# Mutating a minibinder against the ribonuclease VapC

The starting design is a 92-residue minibinder that lays its second helix across a mostly helical face of the bacterial ribonuclease VapC, with its fourth strand alongside. All structures and binding effects here are inferred by computation, and none has been measured.

Target sequence: MTRLLLDSSAYIAFKKRHPEVVETLTQAEEIWISPIVLGELRAGFLQGSKRESNERELRLFLESSRVSVLIVDEETSDRYAIIRVALKKAGTPVAANAIWIAANAMQHGLPILTSDHDFQKIPQVIVRHFSPV

Starting design: MSEEEKKFVKRVRKAFKKLKKAKEEGIIEVKASDNFRAKVVVKDGKIIIILEKKKGGKWKPKEVFKENIDSDVIPDEEEIGILLAIFLDLLD

Folding the sequences together gives this model.
Amino acid sequence: MTRLLLDSSAYIAFKKRHPEVVETLTQAEEIWISPIVLGELRAGFLQGSKRESNERELRLFLESSRVSVLIVDEETSDRYAIIRVALKKAGTPVAANAIWIAANAMQHGLPILTSDHDFQKIPQVIVRHFSPV
Amino acid sequence: MSEEEKKFVKRVRKAFKKLKKAKEEGIIEVKASDNFRAKVVVKDGKIIIILEKKKGGKWKPKEVFKENIDSDVIPDEEEIGILLAIFLDLLD
């Protein structure tokens, strides 16, 4: 069974028909999205010229029976603290959004599909990295 | 997108523009294959794109676009292509 957390870079790559990402999502049985990722995507849509089409496309994507939105809760906060302290000790700073996304993934044992190298600095999560080309 | 998919997207957009211009209730079917098609529908003041797959001898519909018929919104080929991709790759 293939379960994954989809980050913002992977959603954008899917829309651009990135072959590896398309294949990965087509074969996945469970596709999870953190609310932090949704916030990142929607903030980007607000800054662009295609807000209505982007929101419509995201809504359809979220209607897939294989796609679910995670909940950020107290258990997520516990993982956030673990990851943040570990990154500070390692001297490898990562933006707060990435730490929250990683905490959501850690909480549910989800590998993160991403092109963002910052997730590779977080030893508590499994990263399924793809090249964005 | 394959050339067949590009042709299909163009035909769906053409059907959409035709029905939007007519401003009457109606339906135009755009066939992609024996088991996959689109319908552009004007009903109840809305213009709708429905994608359908045939499963077990039955067509399974999904509304992928809906807008007020009086809106000036016409989805371009890129958006229709993305909606098609989501439907084919992710939806039942």
């Amino acid at each position: 069974m293939t379960r994954l957390l989809l980050d913002s870079s992977a959603y954008i790559a899917f829309k651009k028909r990135h072959p590896e990402v398309v294949e990965t999502l087509t074969q996945a049985e469970e596709i999870w999205i953190s609310p932090i990722v949704l916030g990142e995507l929607r903030a980007g849509f607000l800054q662009g010229s295609k807000r209505e089409s982007n929101e419509r496309e995201l809504r359809l994507f979220l209607e897939s029976s294989r796609v679910s939105v995670l909940i950020v809760d107290e258990e997520t906060s516990d993982r956030y603290a673990i990851i943040r302290v570990a990154l500070k000790k390692a001297g490898t700073p990562v933006a707060a959004n990435a730490i929250w996304i990683a905490a959501n993934a850690m909480q549910h044992g989800l590998p993160i599909l991403t092109s963002d190298h910052d997730f590779q600095k977080i030893p508590q999560v499994i990263v399924r990295h793809f090249s964005p080309v | 997108m394959s050339e067949e998919e590009k042709k299909f997207v163009k035909r769906v957009r053409k059907a959409f523009k035709k029905l939007k211009k007519a401003k009457e209730e109606g339906i135009i079917e755009v066939k992609a294959s024996d088991n996959f098609r689109a319908k552009v529908v004007v009903k109840d003041g809305k213009i709708i794109i429905i994608l359908e797959k045939k499963k077990g001898g039955k067509w399974k519909p999904k509304e992928v676009f809906k807008e007020n018929i009086d809106s000036d919104v016409i989805p371009d080929e890129e958006e229709i292509g993305i909606l098609l991709a989501i439907f084919l790759d992710l939806l039942d």

In the middle of the interface, the binder's Leu83, Ile86 and Leu90 cover a hydrophobic patch formed by the target's Phe14, Leu25, Leu60 and Phe61. Salt bridges surround it, reaching the target's Arg17, Lys50, Arg56 and Glu63.

Each step makes one mutation in the template, meaning the best design so far, and is judged against it.

## Step 1: I82T

Ile82, on the binder's second helix, rests against the target's Lys15 and Glu57. Changing it to threonine is expected to enhance affinity, so I82T enters the template. Thr82 touches the same pair, and its smaller, more polar side chain may suit these charged neighbors better.

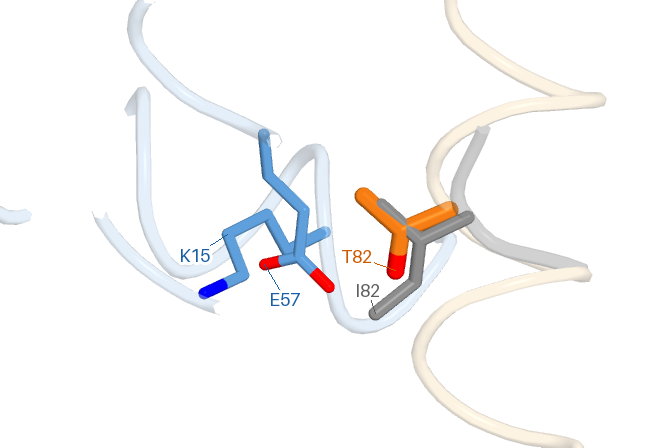
I82T beside the target's Lys15 and Glu57, with the old side chain in gray, the new one in orange and target residues in blue. Only one of the repeated predictions is pictured each time, with dashes for its possible hydrogen bonds; the description keeps to bonds found in a majority of the models.

## Step 2: F65D

Aspartate replaces the binder's Phe65, a fourth-strand residue lying against the target's Arg56. The predicted effect is strongly negative, and Phe65 stays.

Asp65 forms a salt bridge with Arg56, but the binder's Glu79 loses its own bridge to that arginine, and Glu78 loses one to the target's Lys50. The new acid seems to disrupt an existing charge network while also removing an aromatic surface.

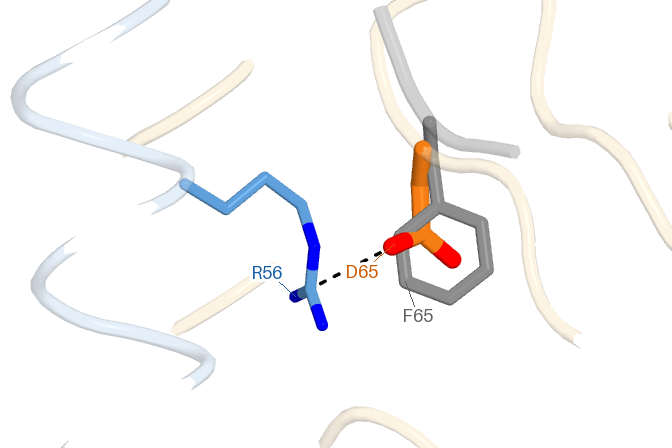
F65D and the target's Arg56.

## Step 3: E79Q

The binder's Glu79, early in the second helix, pairs with the target's Arg56 and touches Ser53 and the like-charged Glu57. Glutamine here is expected to reduce affinity and is not kept. Gln79 hydrogen-bonds to Ser53 and avoids the repulsion, but the lost salt bridge apparently matters more.

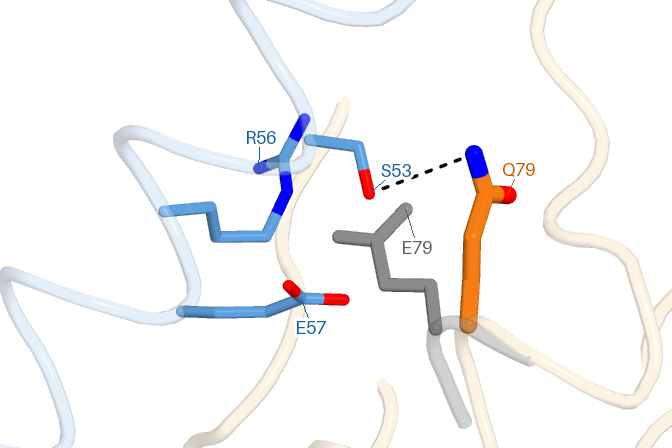
E79Q among the target's Ser53, Arg56 and Glu57.

## Step 4: D89W

Near the other end of that helix, Asp89 touches the target's Phe14, forms a salt bridge with Arg17 and makes a backbone hydrogen bond to Arg66. Tryptophan leaves predicted affinity about the same, so the template is unchanged.

Trp89 keeps the backbone bond and lies against the target's Phe14, Arg17 and Val22. The added packing may roughly offset the missing salt bridge.

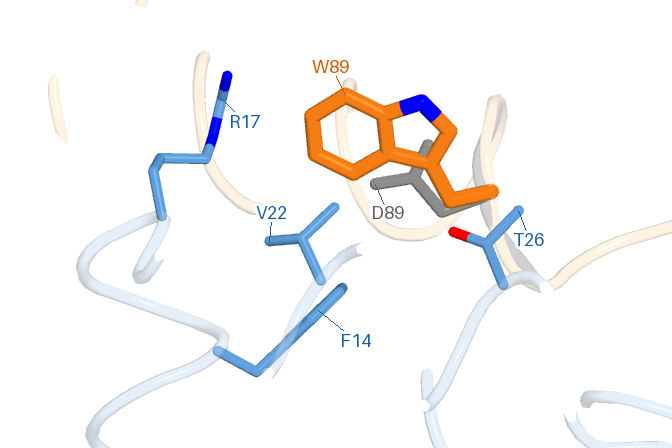
D89W with the target's Phe14, Arg17, Val22 and Thr26.

## Step 5: D76L

Asp76 sits in a binder loop and, in the current template, forms a salt bridge with the target's Lys50. Leucine is expected to reduce affinity sharply and is set aside. Leu76 only grazes the lysine, and a hydrophobic side chain is probably a poor match for this charged edge.

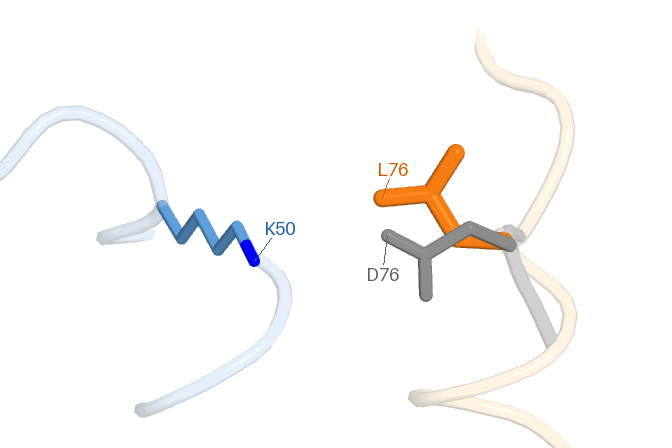
D76L near the target's Lys50.

## Step 6: E79Y

Tyrosine takes the place of the binder's Glu79, which contacts the target's Ser53, Arg56 and Glu57. The predicted effect is large and negative, so the glutamate remains. The variant cannot be placed reliably, which leaves its contacts unknown. Losing the charge and adding a bulky ring could both contribute.

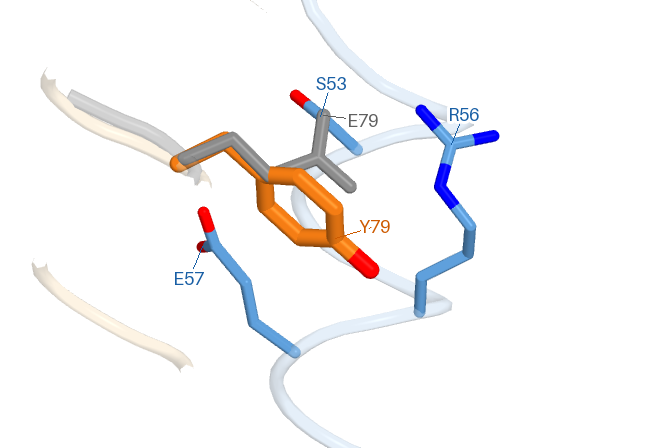
E79Y laid onto the template's pose, with the target's Ser53, Arg56 and Glu57.

## Step 7: I86W

From the binder's second helix, Ile86 nestles among the target's Phe14, Glu57, Leu60 and Phe61. With tryptophan there, affinity is expected to fall steeply, and the template keeps isoleucine.

Trp86 reaches the target's Tyr11 and Lys15 but leaves Leu60. The binder's Thr82, Leu83 and Leu90 also lose contacts, although Leu90 gains others. The ring is probably too large to fit without shifting its neighbors.

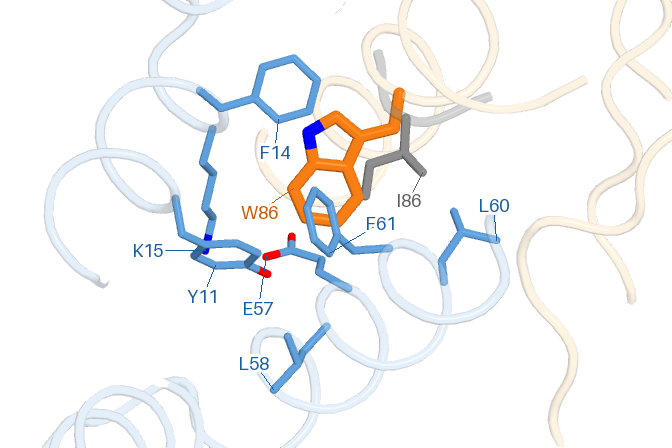
I86W amid target residues including Tyr11, Phe14, Lys15, Leu60 and Phe61.

## Step 8: E79D

This mutation shortens the binder's Glu79, the partner of the target's Arg56, while preserving its charge. The predicted effect is negative, and the mutation is dropped.

Asp79 pairs with the target's Lys50 instead and hydrogen-bonds to Ser53, while still sitting near the acidic Glu57. Together with the glutamine and tyrosine variants, this suggests that the position needs both a negative charge and enough length to reach Arg56.

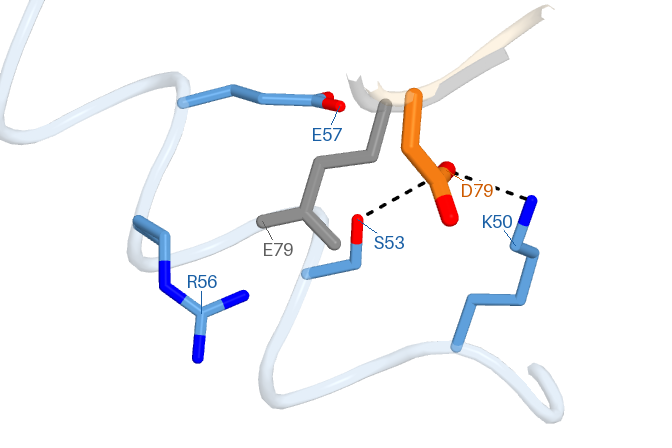
E79D with the target's Lys50, Ser53, Arg56 and Glu57.

## Step 9: I86K

Lysine replaces the binder's Ile86, which meets the target's Phe14, Glu57, Leu60 and Phe61. The change is expected to reduce affinity greatly and is not carried forward. No dependable bound structure emerges, but burying a charge against a hydrophobic patch is a plausible cost.

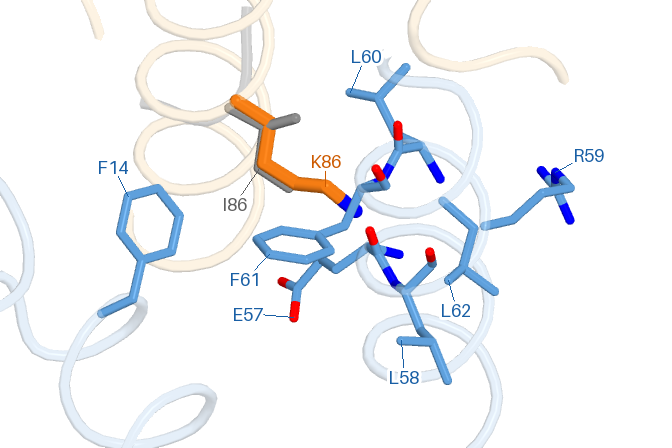
I86K laid onto the template's pose, near target residues including Phe14, Glu57, Leu60 and Phe61.

## Step 10: K62E

Lys62, on the binder's fourth strand, forms a salt bridge with the target's Glu63. Reversing its charge has a strongly negative predicted effect, so lysine stays.

Glu62 now faces another acid, and the repulsion probably unsettles nearby residues. The binder's Glu67 loses a salt bridge to the target's Arg56, while Glu79 and Leu83 lose their packing against the target's Glu57.

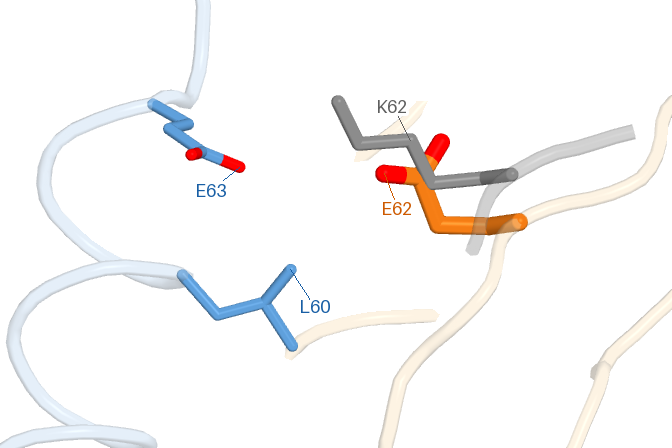
K62E beside the target's Leu60 and Glu63.

## Step 11: D76E

The binder's loop residue Asp76, paired with the target's Lys50, is lengthened to glutamate. The predicted effect is neutral, and the template keeps aspartate. Glu76 makes no lasting contact with the target. Set beside the leucine result, this suggests that an acidic or polar character matters more here than the salt bridge itself.

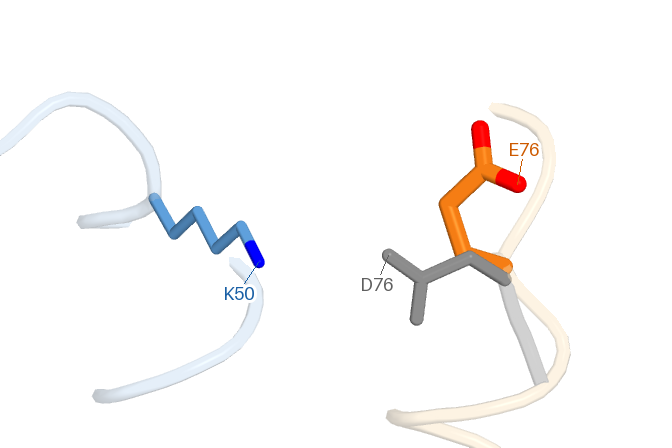
D76E and the target's Lys50.

## Step 12: A85L

Ala85, on the binder's second helix, touches only the target's Arg17. Leucine is expected to enhance affinity, and A85L joins I82T in the template.

Leu85 keeps that contact and reaches the target's Phe14, probably extending the hydrophobic interface. Elsewhere, the binder's Glu5 gains a salt bridge to Arg17, while its Asp89 loses touch with Phe14.

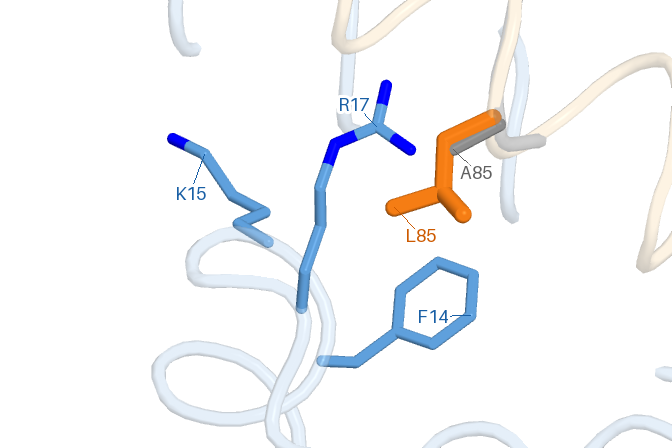
A85L with the target's Phe14, Lys15 and Arg17.

## Step 13: D89V

In this template, the binder's Asp89 makes only its backbone hydrogen bond to the target's Arg66. The predicted effect of valine is positive, and D89V is carried forward.

Val89 retains the bond and settles against the target's Phe14, Leu25 and Thr26, while the binder's Leu85 also reaches the target's Lys15. A compact hydrophobic group appears more useful than an unpaired acid. It may also fit better than tryptophan, though that comparison is imperfect because D89W displaces an aspartate that still has a salt bridge.

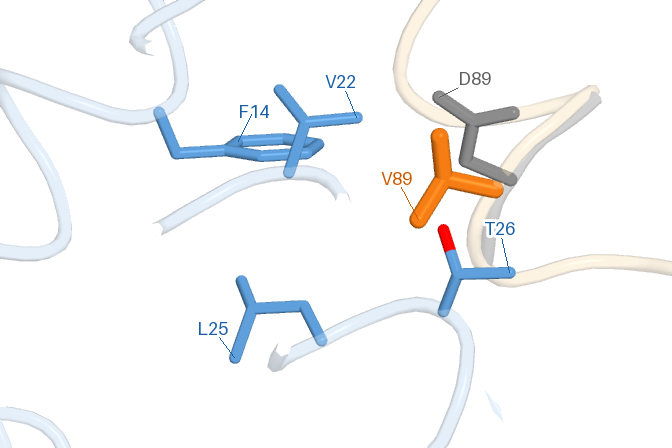
D89V among the target's Phe14, Val22, Leu25 and Thr26.

## Step 14: L90D

At the end of the binder's second helix, Leu90 contacts the target's Phe14 and Phe61 and makes a backbone hydrogen bond to Ser64. Aspartate is expected to reduce affinity, so the template holds.

Asp90 touches and hydrogen-bonds to Ser64 but leaves both aromatic rings, and the binder's Leu91 loses its contacts too. The polar interaction probably cannot repay the lost hydrophobic packing.

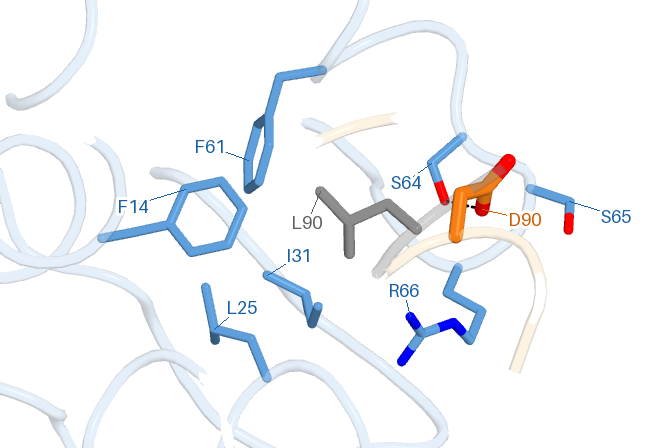
L90D with target residues including Phe14, Leu25, Phe61 and Ser64.

## Step 15: L91F

Leu91, in the loop just past that helix, leans on the target's Leu60 and Ser64. Phenylalanine has a positive predicted effect and becomes part of the template.

Phe91 keeps both contacts and adds the target's Glu63. The binder's Lys62 also meets the target's Leu60, although Leu90 slips away from the target's Phe14. The broader ring likely covers this edge of the patch more fully.

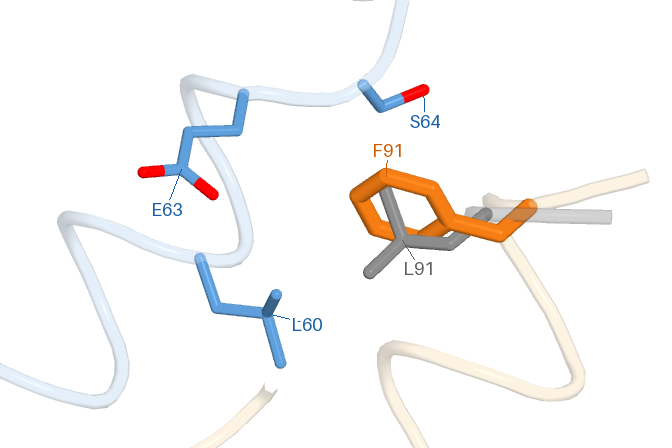
L91F beside the target's Leu60, Glu63 and Ser64.

## Step 16: E63P

The binder's own Glu63, on the fourth strand, just brushes the target's Leu60. Proline is expected to leave affinity essentially unchanged and is not adopted. Pro63 has the same marginal contact, so the position probably contributes little to the interface.

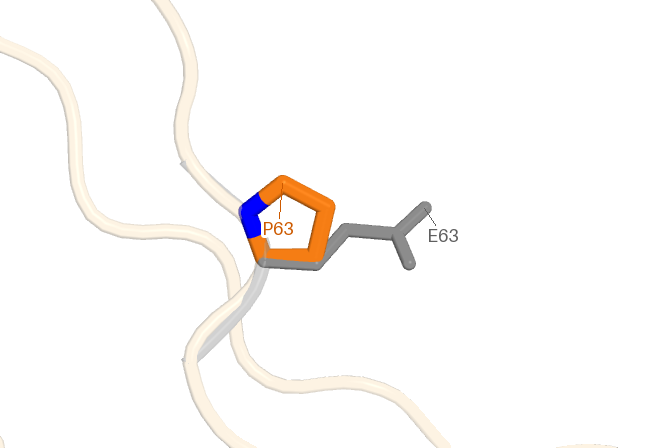
E63P on the binder, with no target residue close enough to be drawn.

## The design with I82T, A85L, D89V and L91F

The best design of the series carries these four mutations. Its predicted affinity is far better than that of the start, and its interface is modelled with confidence.

Final design: MSEEEKKFVKRVRKAFKKLKKAKEEGIIEVKASDNFRAKVVVKDGKIIIILEKKKGGKWKPKEVFKENIDSDVIPDEEEIGTLLLIFLVLFD

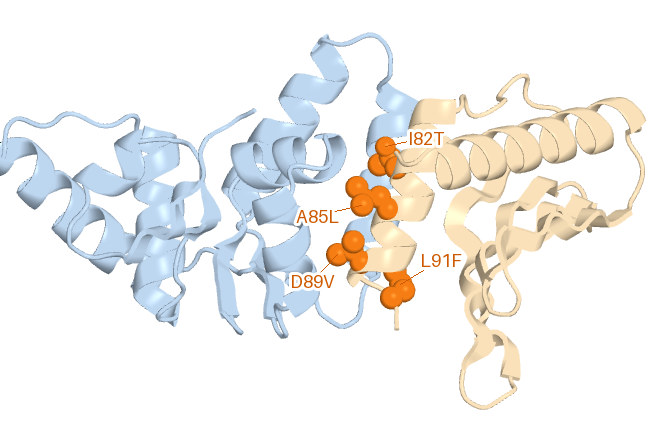
The whole final complex, with the target in pale blue, the binder in pale orange and side chains that differ from the start as orange spheres.

## What VapC wants from a binder

The predictions favor a hydrophobic helix face over the target's Phe14, Leu25, Leu60 and Phe61. On the binder, that means isoleucine at 86, leucine at 85 and 90, a compact valine at 89 and an aromatic ring at 91, with Leu83 alongside. At 82, between the target's Lys15 and Glu57, the smaller, polar threonine is preferred to isoleucine.

Around the rim, they favor complementary charges. The binder's Lys62 faces the target's Glu63, and an acid at 76 suits the area near the target's Lys50. Glutamate at 79 has the length to reach the target's Arg56, which the binder's Phe65 also covers.

The predictions argue against charge at 86 or 90, an oversized ring at 86 and a hydrophobic residue at 76. They also disfavor shortening or neutralizing Glu79, and placing an acid at 62 or 65, even when that acid makes a salt bridge of its own.